# Designing a minibinder against a Paracoccaceae DUF6455 protein

The surface this binder covers, on a DUF6455 domain-containing protein from Paracoccaceae, is mostly helical. It runs from an acidic stretch, across a nonpolar strip, to a patch containing tryptophan and histidine. The 65-residue minibinder meets it with two helices and their connecting loop. All structures and binding effects here are computed, not measured.

Target sequence: MMERFLRMFRLSRDLHEINALSDAELADMGVTRTEALQLVALPDEVPARVAEMARLFGLSMAELMADRRVWHEVLGRCNGCTDPGTCHRFMAREEPGASVDTATLTFCPNRATFDELAQGVRG

Starting binder: EEEEEEEEEEIRELFEELFELEAAELRRKVRRLGLSRRVARIIVEFLVGFIRVRLQRRARRILSQ

A model of the two together, with the target as the first chain:
């Protein structure tokens, strides 16, 4: 309960910071307003979780981030995940370095995307 | 083979130095806009990722020529 309220207040403050910048200032940084607003709204754990899951499909960060639009979609899907508890328990598994059959990762909303990216890289 | 490995490492080190310079410049630019440390970190981490991807692609292209 308290953690949720603190997160809501932090989010409101962060959104105000972005909206106080002009479009020119945001562009000078290299981001759009839409991108900046999305980024500050993401829970801190989402980018790390995405990176960990992508590694299971054999994707490097370079491959995962090769298309900026796809990277935003992947972040958004992970943030909208309805079963993050299953993902968390999976990441806490006894042998995190063991090879994983990615077809079994049905709980992840990005599984199909990671699979397509991995197939395209291998080619 | 040893010479080829040394040349590859030198190129990787060069691109790591370029990355650090570009990332430091980005951090300064973002901080000058008066953003809080939290918001600045979030924006910088996002943008630094694309700087690294661009430089890694360039390095890989050179190494494969």

Each design is built on, and compared with, the best so far, called the incumbent. Substitutions and unlabeled residues belong to the binder; target residues are labeled as such.

## The end of helix 1 and the loop region

Here's the takeaway for Leu33→Lys + Arg38→Ala: predicted binding holds steady. Near the end of helix 1, Lys33 keeps leucine's contacts with target Leu21, Glu25 and Met29 and adds a salt bridge to target Asp28. Early in helix 2, Ala38 gives up the bridges to target Asp14 and Asp44, but also escapes the like charges of target Arg10 and Arg13. Gains and losses may cancel, and the starting binder stays the incumbent.

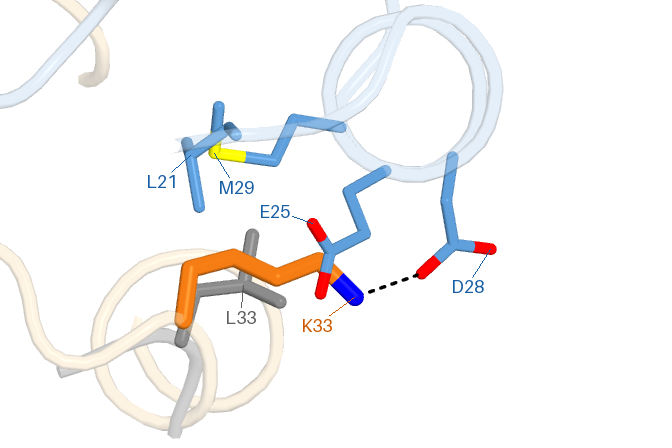
Leu33→Lys beside target Leu21, Glu25, Asp28 and Met29, with the old side chain in gray, the new one in orange and target residues in blue. Each close-up shows one of several predicted models, with close polar atoms joined by dashes; the description keeps to bonds found in a majority of the models.

The complex with the Leu26→Ala + Leu35→Ala + Val39→Ile variant is predicted to be far weaker than the incumbent's. Loop residue Leu35 rests against target Leu21 and Met29, whereas alanine hardly reaches the surface. Ala26 loses a faint touch on target Met29, Ile39 trades target Val40 for Ile18, and Arg38 loses its bridge to target Asp44. Stripping nonpolar cover from the methionine is a plausible cause, though no substitution is isolated.

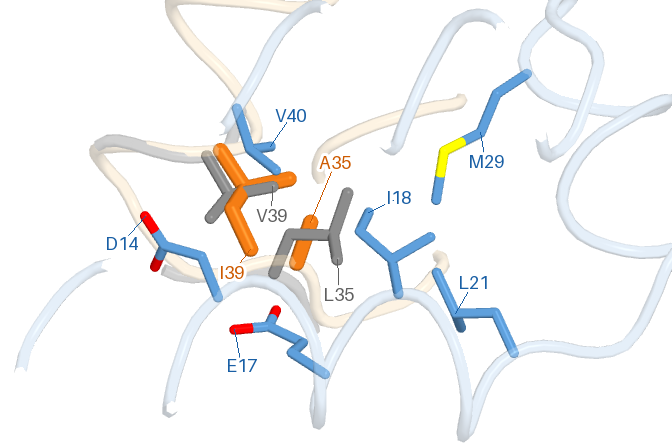
Val39→Ile and Leu35→Ala with target Asp14, Glu17, Ile18, Leu21, Met29 and Val40.

Lys29→Arg + Val30→Ile + Arg38→Gln is worth a look, because it impairs predicted binding. Arg29 gains a hydrogen bond to the backbone of target Asp28, and Ile30 sits on target Met29 as valine does. Neutral Gln38 forfeits the salt bridges and only grazes target Arg13 and Asp14. That may be the cost, but the Ala38 design loses those bridges without a net penalty, so context seems to matter.

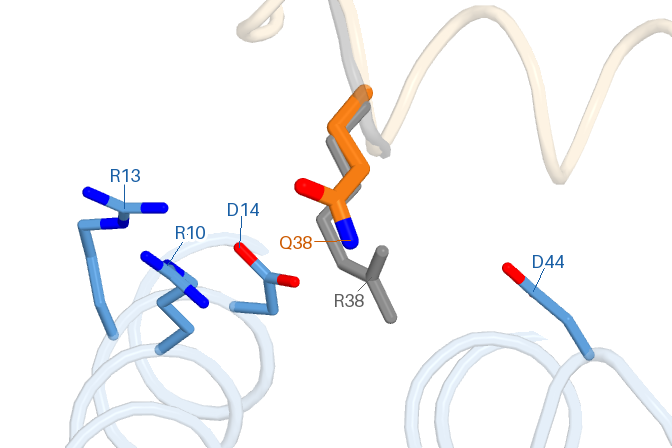
Arg38→Gln near target Arg10, Arg13, Asp14 and Asp44.

## Helix 2 and its flanking contacts

The modeled complex suggests that Leu35→Ile + Phe50→Tyr leaves binding about level with the incumbent. Ile35 keeps target Leu21 but lets go of target Met29, which Leu47 now contacts. Tyr50 retains the ring's packing against target Met65, Arg68 and Trp71, and its hydroxyl reaches the backbone of that methionine. The extra hydrogen bond brings no evident net benefit, so the incumbent stays.

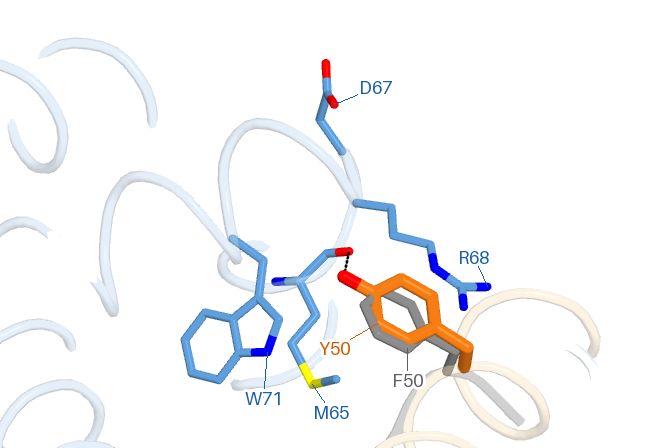
Phe50→Tyr with target Met65, Asp67, Arg68 and Trp71.

For Leu33→Arg + Phe46→Glu, the takeaway is that predicted binding improves. Arg33 lays its long stem over target Leu21, Glu25 and Met29 and forms a salt bridge with target Asp28. Midway along helix 2, Phe46 lies against target Val31, Leu39, Arg68, Trp71 and His72. Glutamate keeps only the leucine packing, but hydrogen-bonds to the tryptophan and histidine, whose ring NH groups suit a carboxylate. Leu47 also shifts from target Val31 to Gly30. Either substitution could be responsible, and both enter the new incumbent.

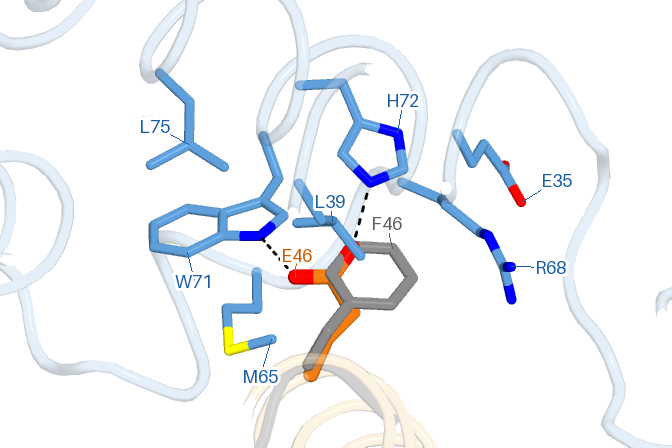
Phe46→Glu with target Glu35, Leu39, Met65, Arg68, Trp71, His72 and Leu75.

The Val53→Met + Arg57→Tyr variant is expected to bind less tightly than the incumbent. Farther along helix 2, Met53 adds target Met65 to valine's contact with target Ala62, while Tyr57 loses arginine's light touch on target Ala66. These small contact changes don't explain the decline.

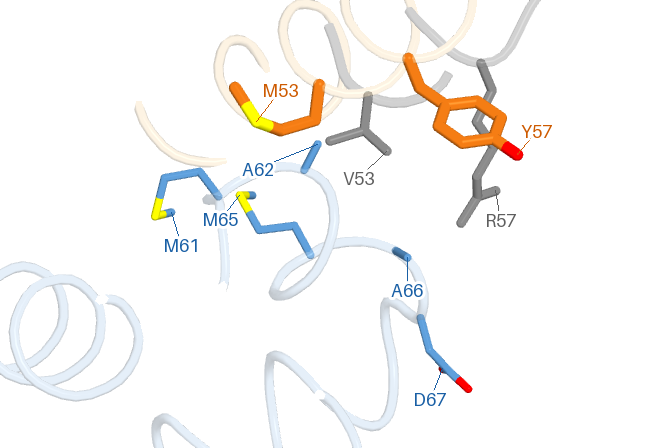
Val53→Met and Arg57→Tyr beside target Met61, Ala62, Met65, Ala66 and Asp67.

Lys29→Arg + Arg41→Gln + Arg57→Leu is worth a look, because it doesn't move predicted binding. Arg29 keeps lysine's hydrogen bond to the backbone of target Asp28 but not its packing, and Arg33 gains a bridge to target Glu25. Neither residue at 41 engages the target consistently, and Leu57 only skims target Ala62 and Ala66. These edge positions look permissive, and nothing is carried forward.

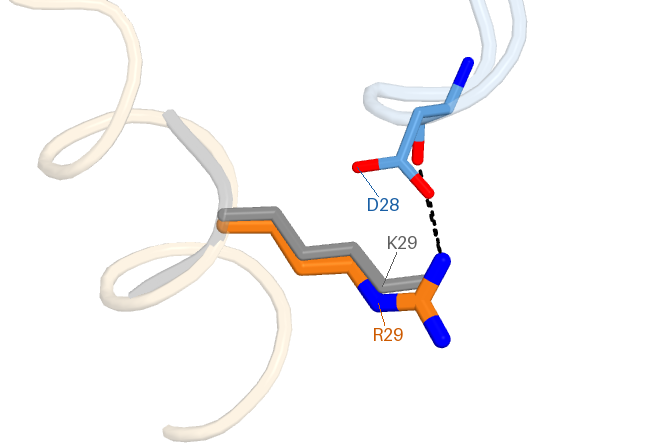
Lys29→Arg next to target Asp28.

Modeling suggests that Arg41→Lys + Ile43→Asp + Gln56→His loosens binding greatly. The variant cannot be placed reliably on the target, so its contacts are unknown. In the incumbent, Arg41 has no lasting partner, Gln56 brushes target Ala62, and Ile43 lies at the fringe of target Ile18 and Met29. Asp43 is my suspect, since it would put a charge in nonpolar surroundings and is a poor helix former.

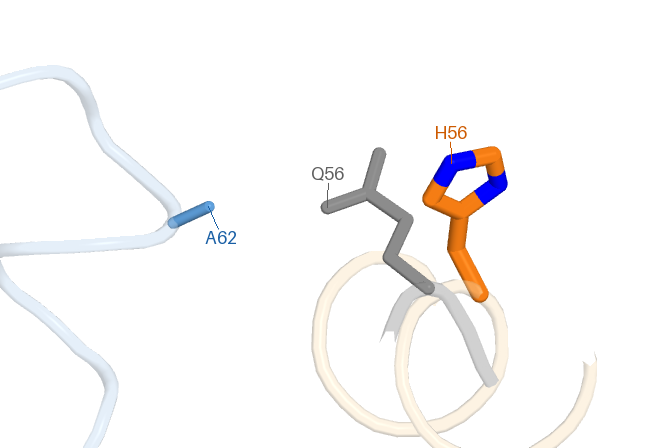
Gln56→His near target Ala62, with the variant laid onto the incumbent's pose.

## The patch around target Trp71

Here's the takeaway for Glu46→Phe + Phe50→Gln: computed binding stays about the same, and so the incumbent remains. Phe46 exchanges the hydrogen bonds for broad packing on target Val31, Glu35, Leu39, Arg68, Trp71 and His72. Gln50 keeps target Arg68 but loses Met65 and Trp71. One ring may be compensating for the other.

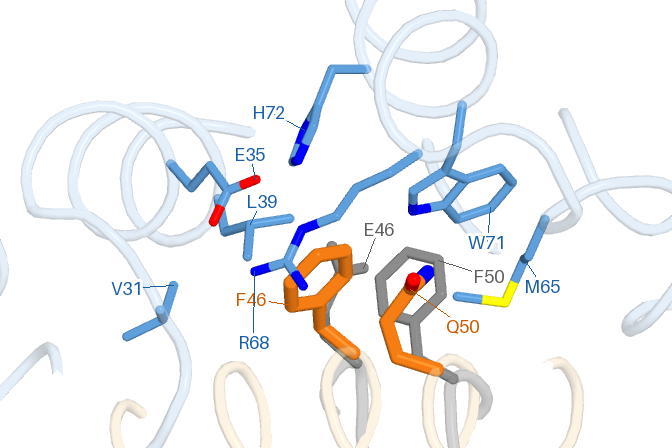
Glu46→Phe and Phe50→Gln with target Val31, Glu35, Leu39, Met65, Arg68, Trp71 and His72.

The complex with the Arg33→Leu + Glu46→Tyr + Phe50→Leu variant is modeled as weaker than the incumbent's. Leu33 loses the bridge to target Asp28 and the contact with target Leu21, and Leu50 no longer reaches target Trp71. Tyr46 looks well connected, lying against target Leu39, Trp71 and His72 and hydrogen-bonding to target Arg68 and His72. Even so, the combination falls short, and the blame can't be assigned.

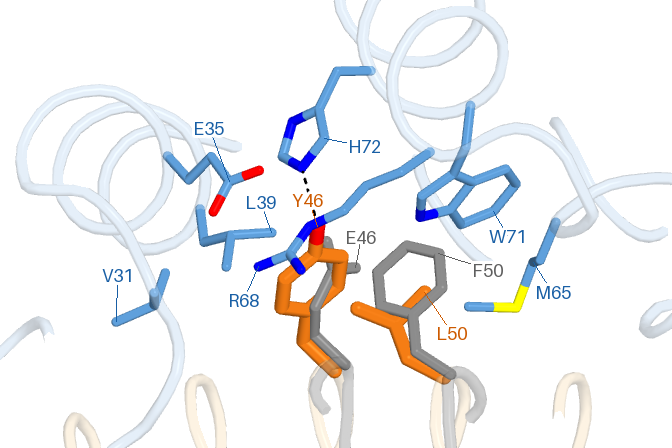
Glu46→Tyr and Phe50→Leu with target Val31, Glu35, Leu39, Met65, Arg68, Trp71 and His72.

## The strip around target Met29 and Gly30

Arg33→Ser + Leu35→Ile + Leu47→Phe is worth a look, because it sharply impairs predicted binding. Ser33 retains only target Met29, while Ile35 moves from that methionine to target Leu21. Phe47 leaves target Gly30 for Val31, Glu35 and Arg68, and the distant bridge from Arg38 to target Asp44 disappears. Since Ile35 is tolerated in an earlier design, I suspect the short polar serine, or a bulky ring shifting helix 2.

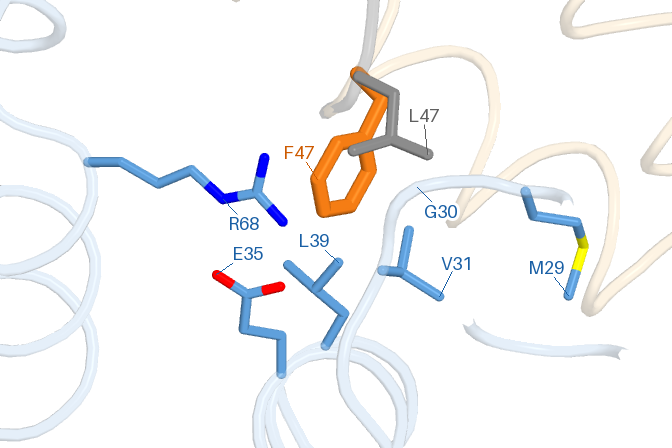
Leu47→Phe with target Met29, Gly30, Val31, Glu35, Leu39 and Arg68.

The modeled complex suggests that Leu21→Arg + Arg33→Ala + Ser36→Gly does not change binding, leaving the incumbent in place. Binder position 21 stays off the interface. Ala33 loses target Glu25 and the Asp28 bridge but still touches target Leu21 and Met29. In the loop, Gly36 drops serine's side-chain hydrogen bond to target Glu17 and keeps the backbone one. Neither lost polar interaction looks essential, although new packing by Leu35, Val39 and Ile43 may compensate.

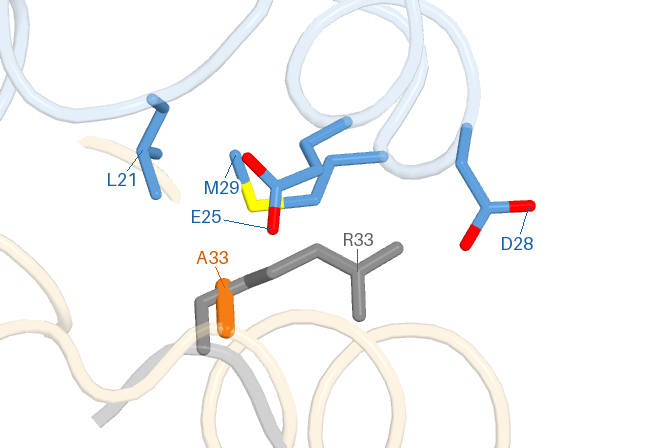
Arg33→Ala beside target Leu21, Glu25, Asp28 and Met29.

The takeaway for Ser36→Gly + Glu46→Thr + Leu47→Val is that predicted binding improves. Gly36 again holds target Glu17 through its backbone. Thr46 stays on target Leu39 without glutamate's hydrogen bonds, and Val47 stays on target Gly30. The gains appear elsewhere: Leu26 meets target Met29, Lys29 bridges to target Asp28, and Arg38 hydrogen-bonds to the backbone of target Val40. Smaller side chains may let the binder seat better, and all three substitutions join the incumbent.

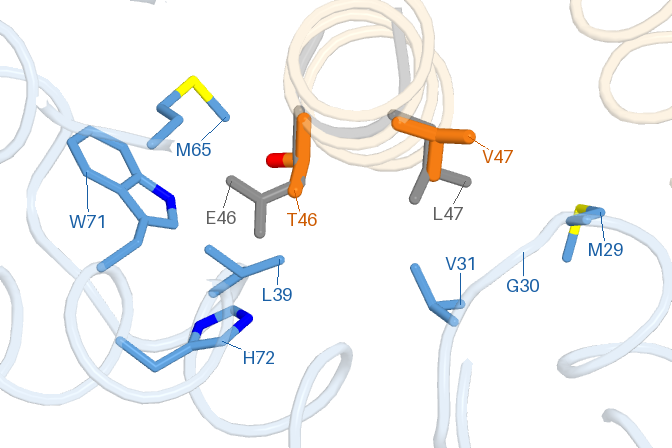
Glu46→Thr and Leu47→Val with target Met29, Gly30, Val31, Leu39, Met65, Trp71 and His72.

## Helix 2 and the outward-facing positions

The Val53→Ala + Arg60→Lys variant is predicted to bind about as tightly as the incumbent, which stays. Alanine reaches target Ala62 and Met65 just as valine does, and position 60 has no regular partner either way. Arg33 slips off target Leu21 without apparent cost.

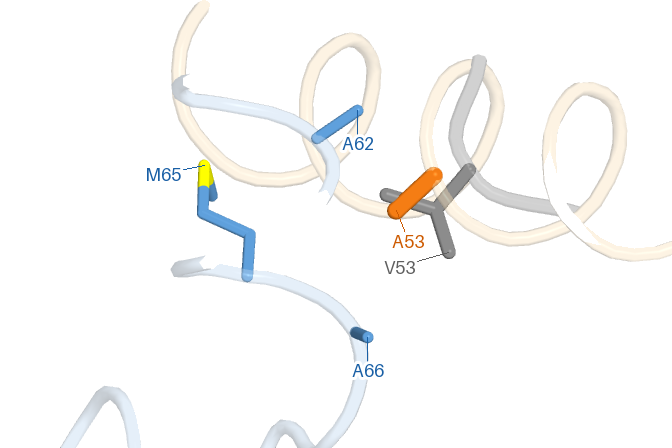
Val53→Ala beside target Ala62, Met65 and Ala66.

Glu9→Ala + Glu45→Asp + Val53→Ala is worth a look, because it leaves computed binding where it is. Positions 9 and 45 remain clear of the target, and Ala53 again keeps valine's partners, suggesting that a methyl group suffices there. Arg33 loses target Leu21 and Val39 loses target Val40. The incumbent is unchanged.

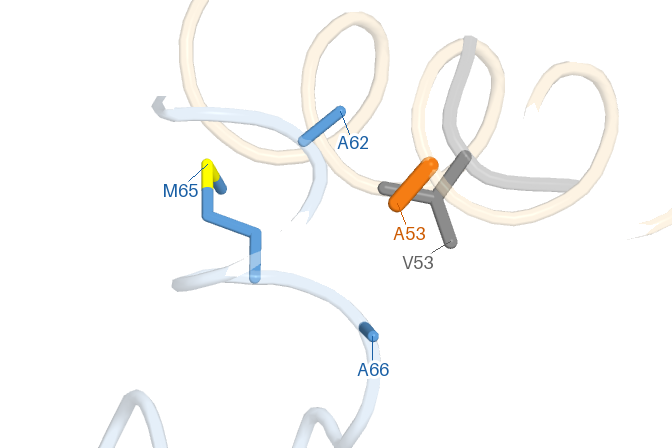
Val53→Ala with target Ala62, Met65 and Ala66.

Modeling suggests that Glu2→Gly + Glu10→Arg + Thr46→Glu does not change binding relative to the incumbent. Neither helix 1 position engages the target. Glu46 keeps target Leu39 and restores the hydrogen bonds to target Trp71 and His72, but sits near the like charge of target Glu35, which may offset them. The tie argues against threonine alone explaining the earlier gain, and these substitutions are not kept.

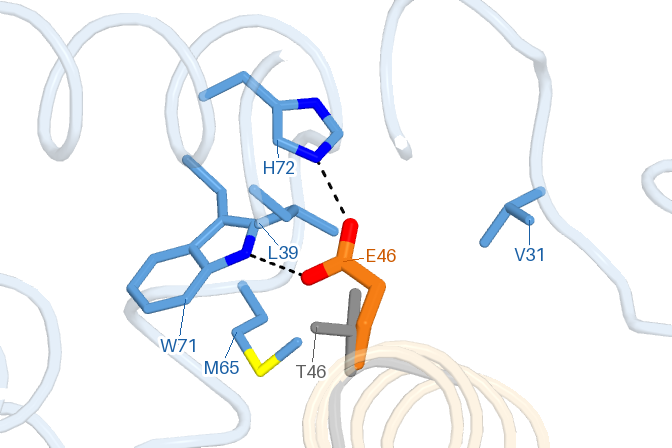
Thr46→Glu with target Val31, Leu39, Met65, Trp71 and His72.

## What this target wants from a binder

The best design overall differs from the start by Leu33→Arg + Ser36→Gly + Phe46→Thr + Leu47→Val. It is predicted to bind far better, with a confidently modeled interface.

Final binder: EEEEEEEEEEIRELFEELFELEAAELRRKVRRRGLGRRVARIIVETVVGFIRVRLQRRARRILSQ

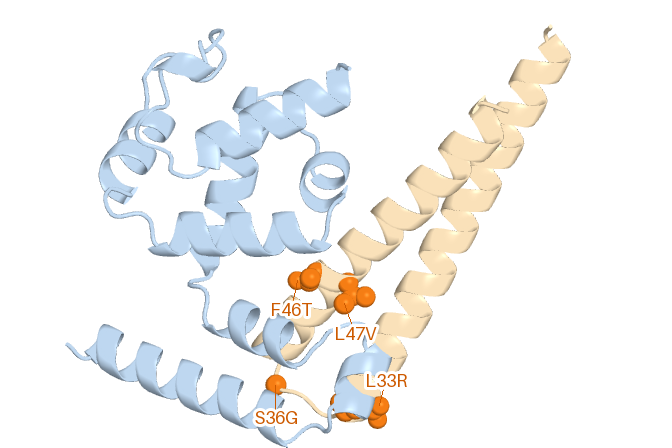
The whole final complex, with the target in pale blue, the binder in pale orange and the side chains that differ from the start as orange spheres.

The predictions favor a nonpolar core, with Leu26, Val30, Leu35 and Ile43 around target Met29, and Val39 and Ile42 against target Val40. They favor a modest aliphatic residue at 47 over target Gly30, a ring at 50 against target Met65, Arg68 and Trp71, and a small side chain at 53. Position 46 accepts threonine, glutamate or phenylalanine, depending on its neighbors.

Around that core, positive charge complements the acidic rim: Lys29 and Arg33 pair with target Asp28, Arg38 with target Asp14 and Asp44, and Arg41 with target Asp44. The bridges from 33 and 38 can each be lost in some combinations. Position 36 seems to need only its backbone to hold target Glu17.

The predictions most strongly disfavor the designs that trim Leu26 and Leu35, put a charge at 43, or combine serine at 33 with a bulky ring at 47. Each of those includes other substitutions, so treat them as cautions about the region.